How does a small helical protein grip a surface made largely of loops, where acidic and basic side chains lie among exposed hydrophobic ones? This site on a Kunitz-type trypsin inhibitor poses that problem for an 89-residue minibinder. All structures and outcomes here are predicted by a model, and none comes from an experiment.

The target sequence is MTTRMIKITSLSLMLWLFMTIPTSAQPENEEVLDLTGRPLESGRKYYIRSDVSDFGGRITLVNKNGSCPLYVGQETTDFGQGLSVILTPLENDDTVVKVNRDFKVKFSSSSSCGQSTEWKLGDRDNRSGRRLIIAGSDGNSFRILKISFGIEGVIGNYNIRFCPSDTVNCGTVGNLRENGKILLALDDRNVLRVGFERA

The starting binder is SKIIKFLEEIMKELKKAMKKAQKGNKIDAEKILKKLIKKVKKNITPGNIKILDIIREFLEEAIEEGVTIEELERALKFVEKVYEILKKK

Predicted complex (target, then binder):
Amino acid sequence: MTTRMIKITSLSLMLWLFMTIPTSAQPENEEVLDLTGRPLESGRKYYIRSDVSDFGGRITLVNKNGSCPLYVGQETTDFGQGLSVILTPLENDDTVVKVNRDFKVKFSSSSSCGQSTEWKLGDRDNRSGRRLIIAGSDGNSFRILKISFGIEGVIGNYNIRFCPSDTVNCGTVGNLRENGKILLALDDRNVLRVGFERA
Amino acid sequence: SKIIKFLEEIMKELKKAMKKAQKGNKIDAEKILKKLIKKVKKNITPGNIKILDIIREFLEEAIEEGVTIEELERALKFVEKVYEILKKK
Repeated sequence: MTTRMIKITSLSLMLWLFMTIPTSAQPENEEVLDLTGRPLESGRKYYIRSDVSDFGGRITLVNKNGSCPLYVGQETTDFGQGLSVILTPLENDDTVVKVNRDFKVKFSSSSSCGQSTEWKLGDRDNRSGRRLIIAGSDGNSFRILKISFGIEGVIGNYNIRFCPSDTVNCGTVGNLRENGKILLALDDRNVLRVGFERA
Repeated sequence: SKIIKFLEEIMKELKKAMKKAQKGNKIDAEKILKKLIKKVKKNITPGNIKILDIIREFLEEAIEEGVTIEELERALKFVEKVYEILKKK
């Protein structure tokens, strides 16, 4: 009789503790850090590198089809120069990029296809069906997620996530190889672990 | 592991530079960093560039910020983190 009364009280406490434990893997209000351990600053130029265990070099623009638009991809060697990016938080007055917060990202220079190089959803890759990323105007929002309970990389401690502001149709940025080129591609395959290097 | 031994050398040289800076000898501390940067650049290969190029960046930032104890500690912490990760693999 007393054991069951204690178990009921203990079960209630366990349910309360379980209900108050956050299920999110992402810290709140945490600053994203660059590879030197400094906050990722809005408006500053960065290269994006993948981890040593992931293929591909610095993020760059790739001419997939010989025509516009250009695609977001990676240098095929780690020695490739890459292109720097500028990240802009959507939240008012944010001077740094924060974990799990919306930002827009563009390359710091124009391209042969136009003045604006904001990252946005492109067409699906015909072979894999994965969603590709193009450079253009009116870019989409992205977030940076901290790798908190997987294997962290040597230099890549973040994922980049695509999350449309009005849907739950999110995808995590990875890569794929196509015709000797490396393209960024969404969804849950070949997910990139990235670090941010001041340009 | 060739990279692990080189990381040990980098940590040793950073500690040496820190001792110089603690004594107010920023000129000798900077000289140590410049020599180390040259050696790091010389040892870059496709297989280690993602690690060594970042270490180079830490060392160059330390010089630009005036070779302070804070900057030297920041560089040392990064190299120690990489060392521990690679040593356990």

Each variant carries one mutation and is compared with the template, the best design so far.

What happens to binding when isoleucine 49, in the binder's third helix, is mutated to lysine?

It likely goes up. Both side chains lie against target Asp78 and Phe79, but lysine may suit that pair better, offering a hydrocarbon stem to the ring and a positive charge near the acid. Binder Ile44 also gains contact with target Phe79, and binder Arg74 hydrogen-bonds to the backbone of target Thr36. This variant becomes the template.

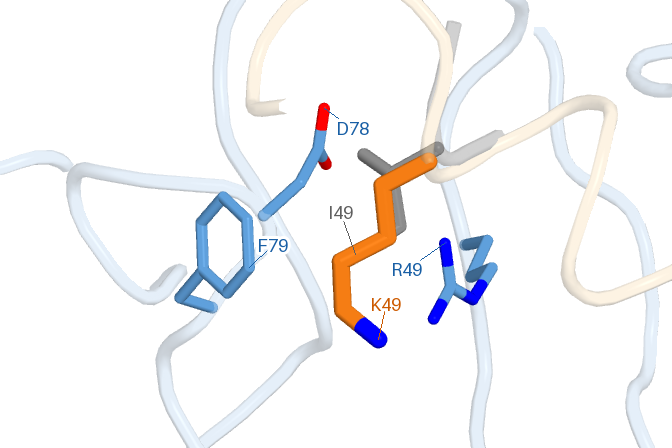
Isoleucine 49 to lysine, with the old side chain gray, the new one orange, and target Arg49, Asp78 and Phe79 blue. The close-ups each come from a single predicted structure, whose polar contacts are dashed; some don't hold up in repeat predictions, and the text doesn't count them.

After mutating isoleucine 54 to valine, in the same helix, how well does the design bind?

Probably far better than before. Valine keeps the contact with target Leu35 and adds target Ile155, suggesting that a smaller side chain seats the helix better. Binder Glu61 trades a salt bridge with target Arg198 for a hydrogen bond to target Thr36, while binder Glu65 pairs with target Arg38. Val54 is carried forward.

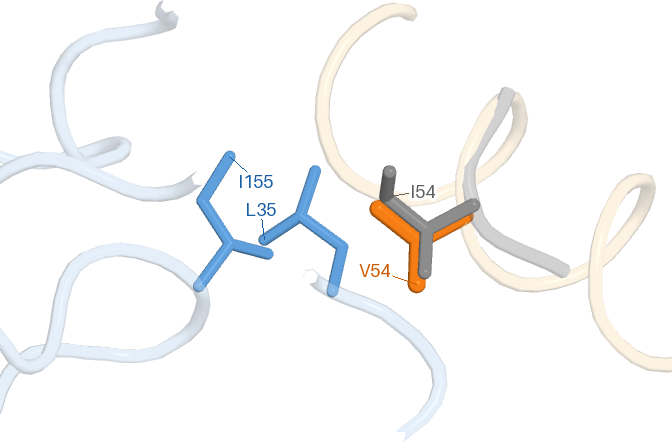
Isoleucine 54 to valine, with target Leu35 and Ile155.

If the next mutation is aspartate 53 to glycine, does binding go up or down?

It is predicted to drop sharply. Asp53, in helix 3, forms a salt bridge with target Arg49. The glycine variant cannot be placed reliably on the target, so its contacts are unknown. Losing the charge pair and loosening the helix could both contribute. The template keeps Asp53.

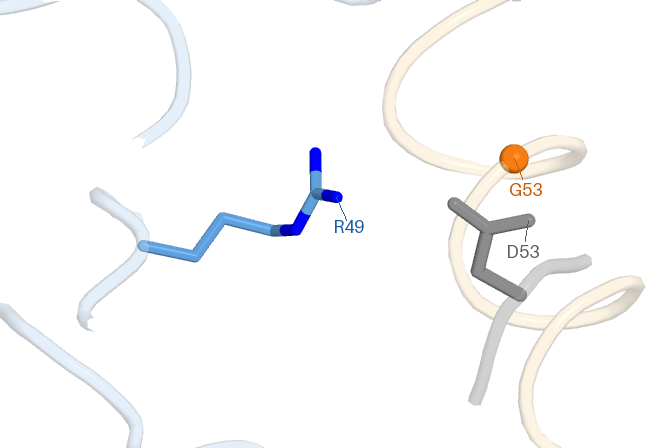
Aspartate 53 to glycine, with target Arg49.

What does mutating glutamate 57 to leucine do to binding?

It likely strengthens it. This helix 3 glutamate touches target Thr36 but sits near the negative charge of target Glu197. Leucine rests against Glu197 instead, and binder Asp53 is no longer close to that acid. Relief of repulsion plausibly outweighs the lost salt bridge between binder Glu65 and target Arg38. Leu57 joins the template.

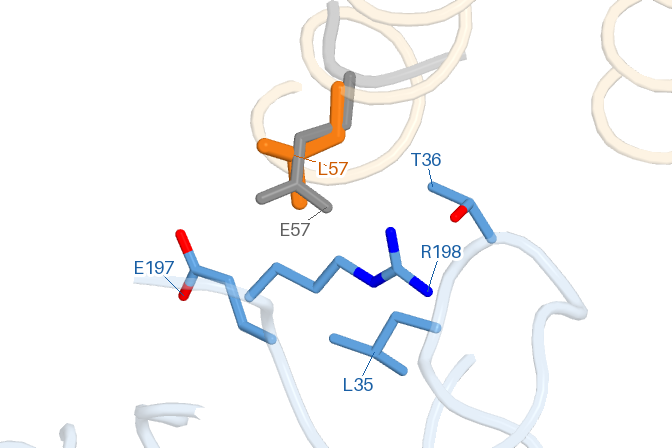
Glutamate 57 to leucine, with target Leu35, Thr36, Glu197 and Arg198.

How well does the design bind after a change of valine 54 to phenylalanine?

Probably far less well. Valine fits against target Leu35 and Ile155, whereas phenylalanine yields no trustworthy arrangement of the complex. Since valine also outperforms isoleucine, space here appears limited. Val54 stays.

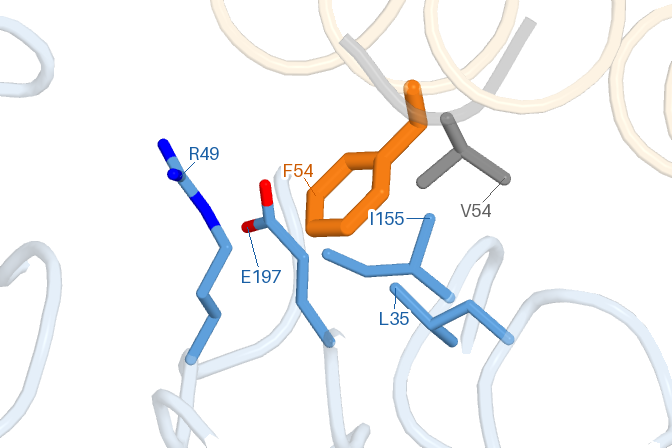
Valine 54 to phenylalanine, with target Leu35, Arg49, Ile155 and Glu197.

If we mutate lysine 49 to arginine, does binding change?

Yes, it is expected to fall. Lysine touches target Asp78 and Phe79. Arginine forms a salt bridge with Asp78, but leaves Phe79 and approaches the target's own Arg49. Binder Lys50 also loses its hydrogen bonds to target Ser50. Repulsion and disturbed neighbors may cost more than the new pair gains, so Lys49 remains.

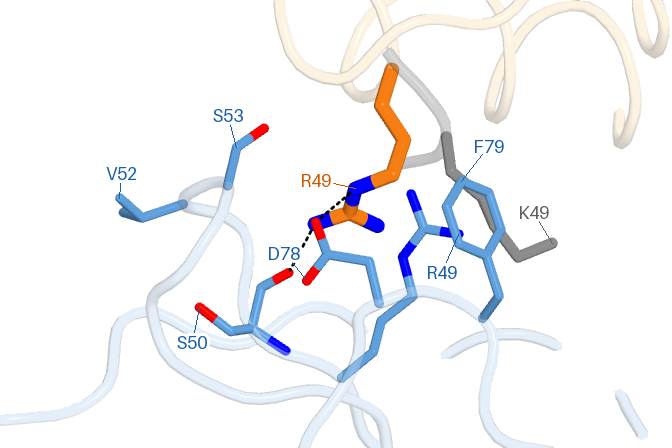
Binder lysine 49 to arginine, with target residues including Arg49, Asp78 and Phe79.

What happens to binding in the aspartate 53 to leucine variant?

It likely goes down. Leucine touches target Arg49 but cannot form aspartate's salt bridge, and new charge pairs at binder Lys49 and Lys50 apparently do not compensate. Leucine favors helices, so this result and the glycine one together suggest that the negative charge itself matters. The template is unchanged.

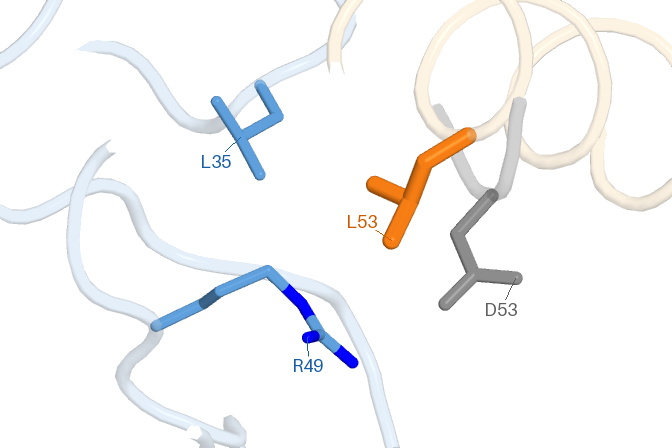
Aspartate 53 to leucine, with target Leu35 and Arg49.

After mutating glutamate 65 to arginine, how well does the binder hold on?

Probably about as well as before. This helix 3 glutamate only grazes target Arg38 in the template. Arginine lies against it, and the added contact may offset the repulsion between positive charges. Glu65 is retained.

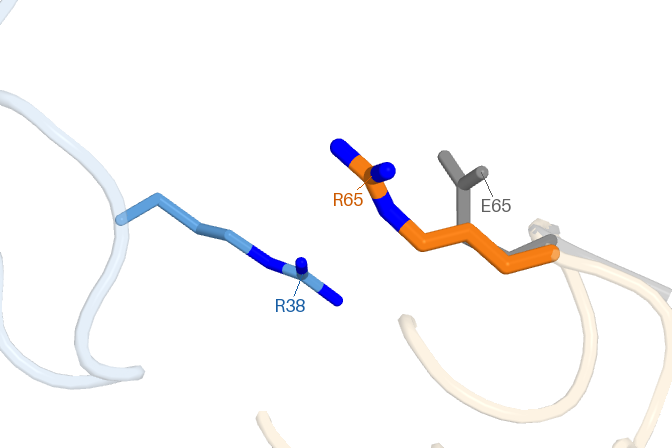
Glutamate 65 to arginine, with target Arg38.

Suppose we change phenylalanine 58 to methionine: does binding go down?

Yes, the predicted drop is large. Both side chains reach from helix 3 to target Thr36, so that contact does not explain it. Elsewhere, packing is lost between binder Ile51 and target Val154, and between binder Lys50 and target Ser50. The rigid ring may brace the interface better than a flexible chain. Phe58 stays.

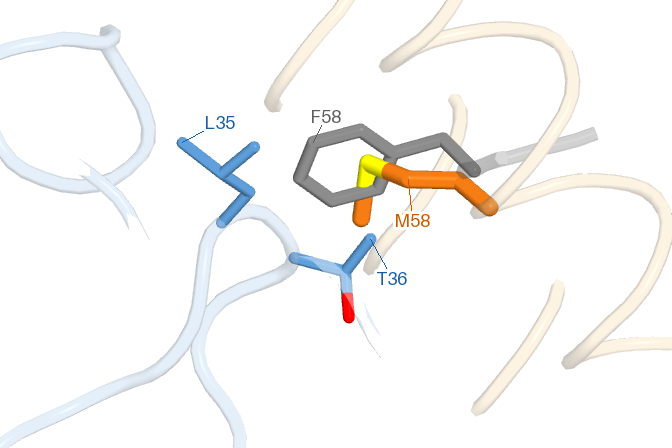
Phenylalanine 58 to methionine, with target Leu35 and Thr36.

How does binding respond to mutating threonine 45 to isoleucine, in the loop before helix 3?

It likely falls steeply. Threonine only brushes target Phe79, and isoleucine makes no lasting target contact. However, binder Ile44 and Pro46 both lose hold of Phe79, pointing to an indirect effect on loop shape. The template keeps Thr45.

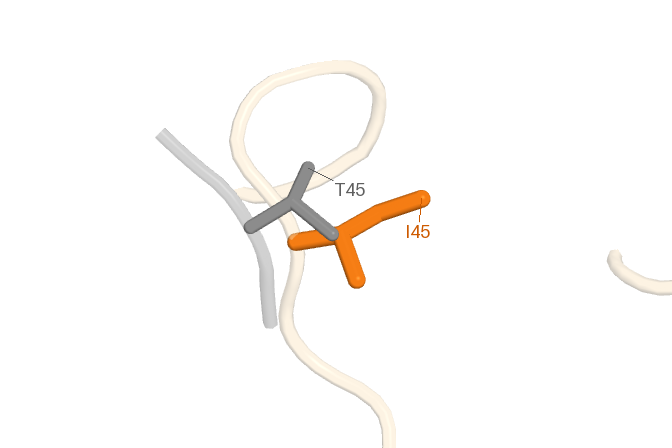
Threonine 45 to isoleucine, with no target residue near enough to draw.

How well does the phenylalanine 58 to tyrosine variant bind?

Probably less well than the template. Tyrosine keeps the contact with target Thr36 and adds a hydrogen bond to its backbone. But the binder shifts, and its Ile44, Pro46 and Lys49 all leave target Phe79. Accommodating the hydroxyl seems to cost packing elsewhere, and the mutation is set aside.

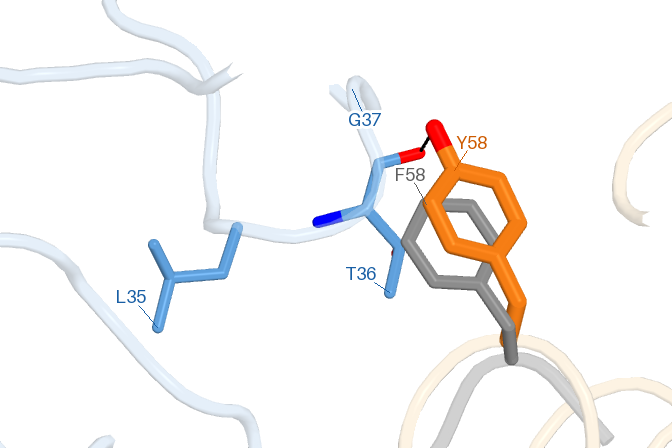
Phenylalanine 58 to tyrosine, with target Leu35, Thr36 and Gly37.

If we mutate threonine 45 to valine, does binding hold steady?

No, it is predicted to drop. Threonine's light touch on target Phe79 gives way to no stable contact, and binder Lys50 loses hydrogen bonds to target Ser50 and the backbone of target Asp54. Valine resembles threonine in shape but, like isoleucine, lacks its hydroxyl, which may help organize the loop. Thr45 remains.

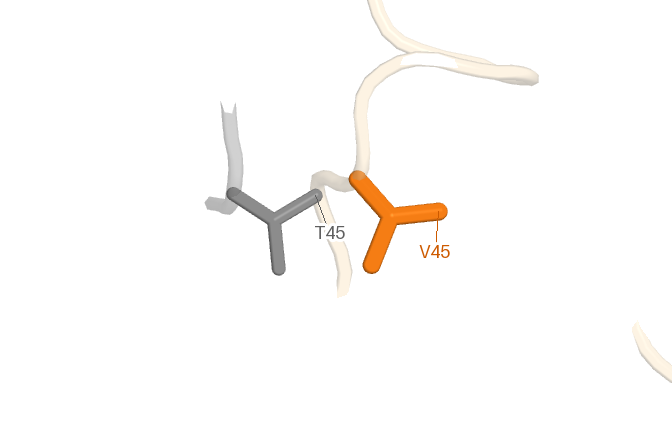
Threonine 45 to valine, with no target residue within drawing range.

What becomes of binding when proline 46 is mutated to phenylalanine?

It likely weakens. This loop proline rests on target Phe79, which the larger phenylalanine scarcely reaches. Binder Lys50 again loses hydrogen bonds, so proline's rigidity may help position the start of helix 3. Pro46 is kept.

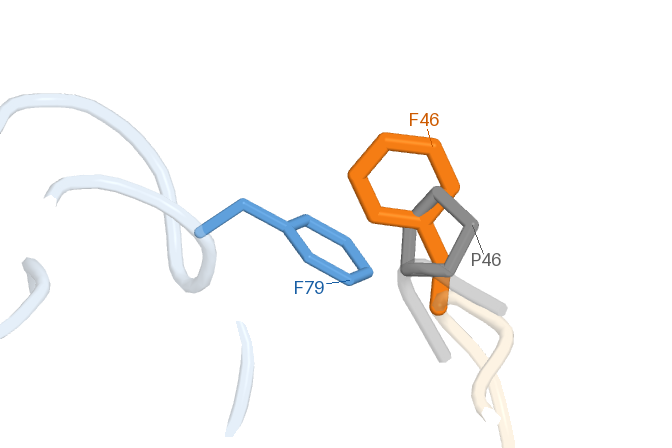
Proline 46 to phenylalanine, with target Phe79.

After mutating lysine 81 to asparagine, in helix 4, how well does the design bind?

Probably much as before. Lysine forms a salt bridge with target Glu152, while asparagine finds no steady partner. The pair may be worth little because water competes for both charges. The template stays as it is.

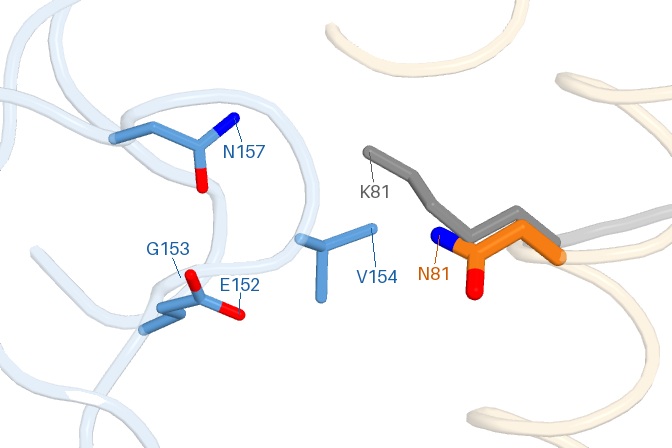
Lysine 81 to asparagine, with target Glu152, Gly153, Val154 and Asn157.

If we change glutamate 61 to isoleucine, does binding rise or fall?

It is expected to fall. From helix 3, glutamate hydrogen-bonds to target Thr36 and pairs with target Arg38. Isoleucine still touches Thr36 but supplies neither polar interaction, which probably explains the loss. Glu61 stays.

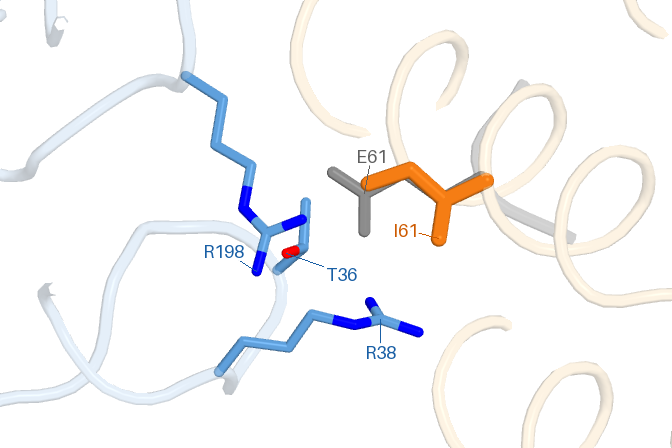
Glutamate 61 to isoleucine, with target Thr36, Arg38 and Arg198.

The best design overall combines isoleucine 49 to lysine, isoleucine 54 to valine and glutamate 57 to leucine, and is predicted to bind far better than the start.

Its sequence is SKIIKFLEEIMKELKKAMKKAQKGNKIDAEKILKKLIKKVKKNITPGNKKILDVIRLFLEEAIEEGVTIEELERALKFVEKVYEILKKK

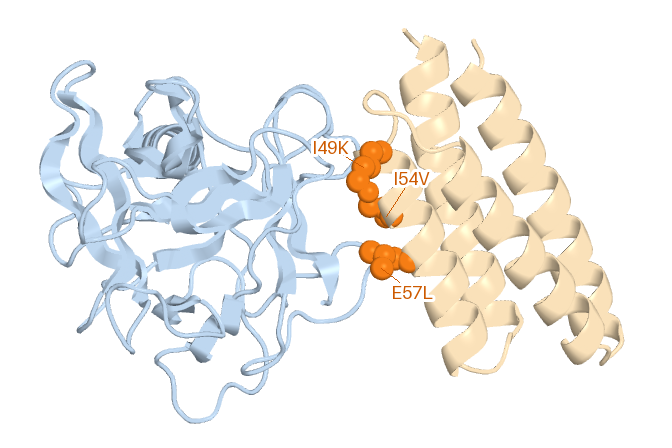
The final complex, with the target pale blue, the binder pale orange and the mutated side chains as orange spheres.

What, then, does this target want from a binder? Along helix 3, the predictions favor lysine at 49 beside target Asp78 and Phe79, a small hydrophobic residue at 54 against target Leu35 and Ile155, uncharged leucine at 57 beside target Glu197, and phenylalanine at 58 on target Thr36. They also favor acids at 53 and 61, facing target Arg49 and Arg38, and a preceding loop that keeps Thr45 and Pro46.

In the modelled complex, binder Lys50 hydrogen-bonds to the target backbone and pairs with target Asp78, while binder Ile51, Val82 and Ile85 cover target Val154, though no variant tests these positions. Binder positions 65 and 81 tolerate the mutations tried. The predictions argue against bulk at 54, an acid at 57, removing the acids at 53 or 61, and adding a polar bond at the expense of packing around target Phe79.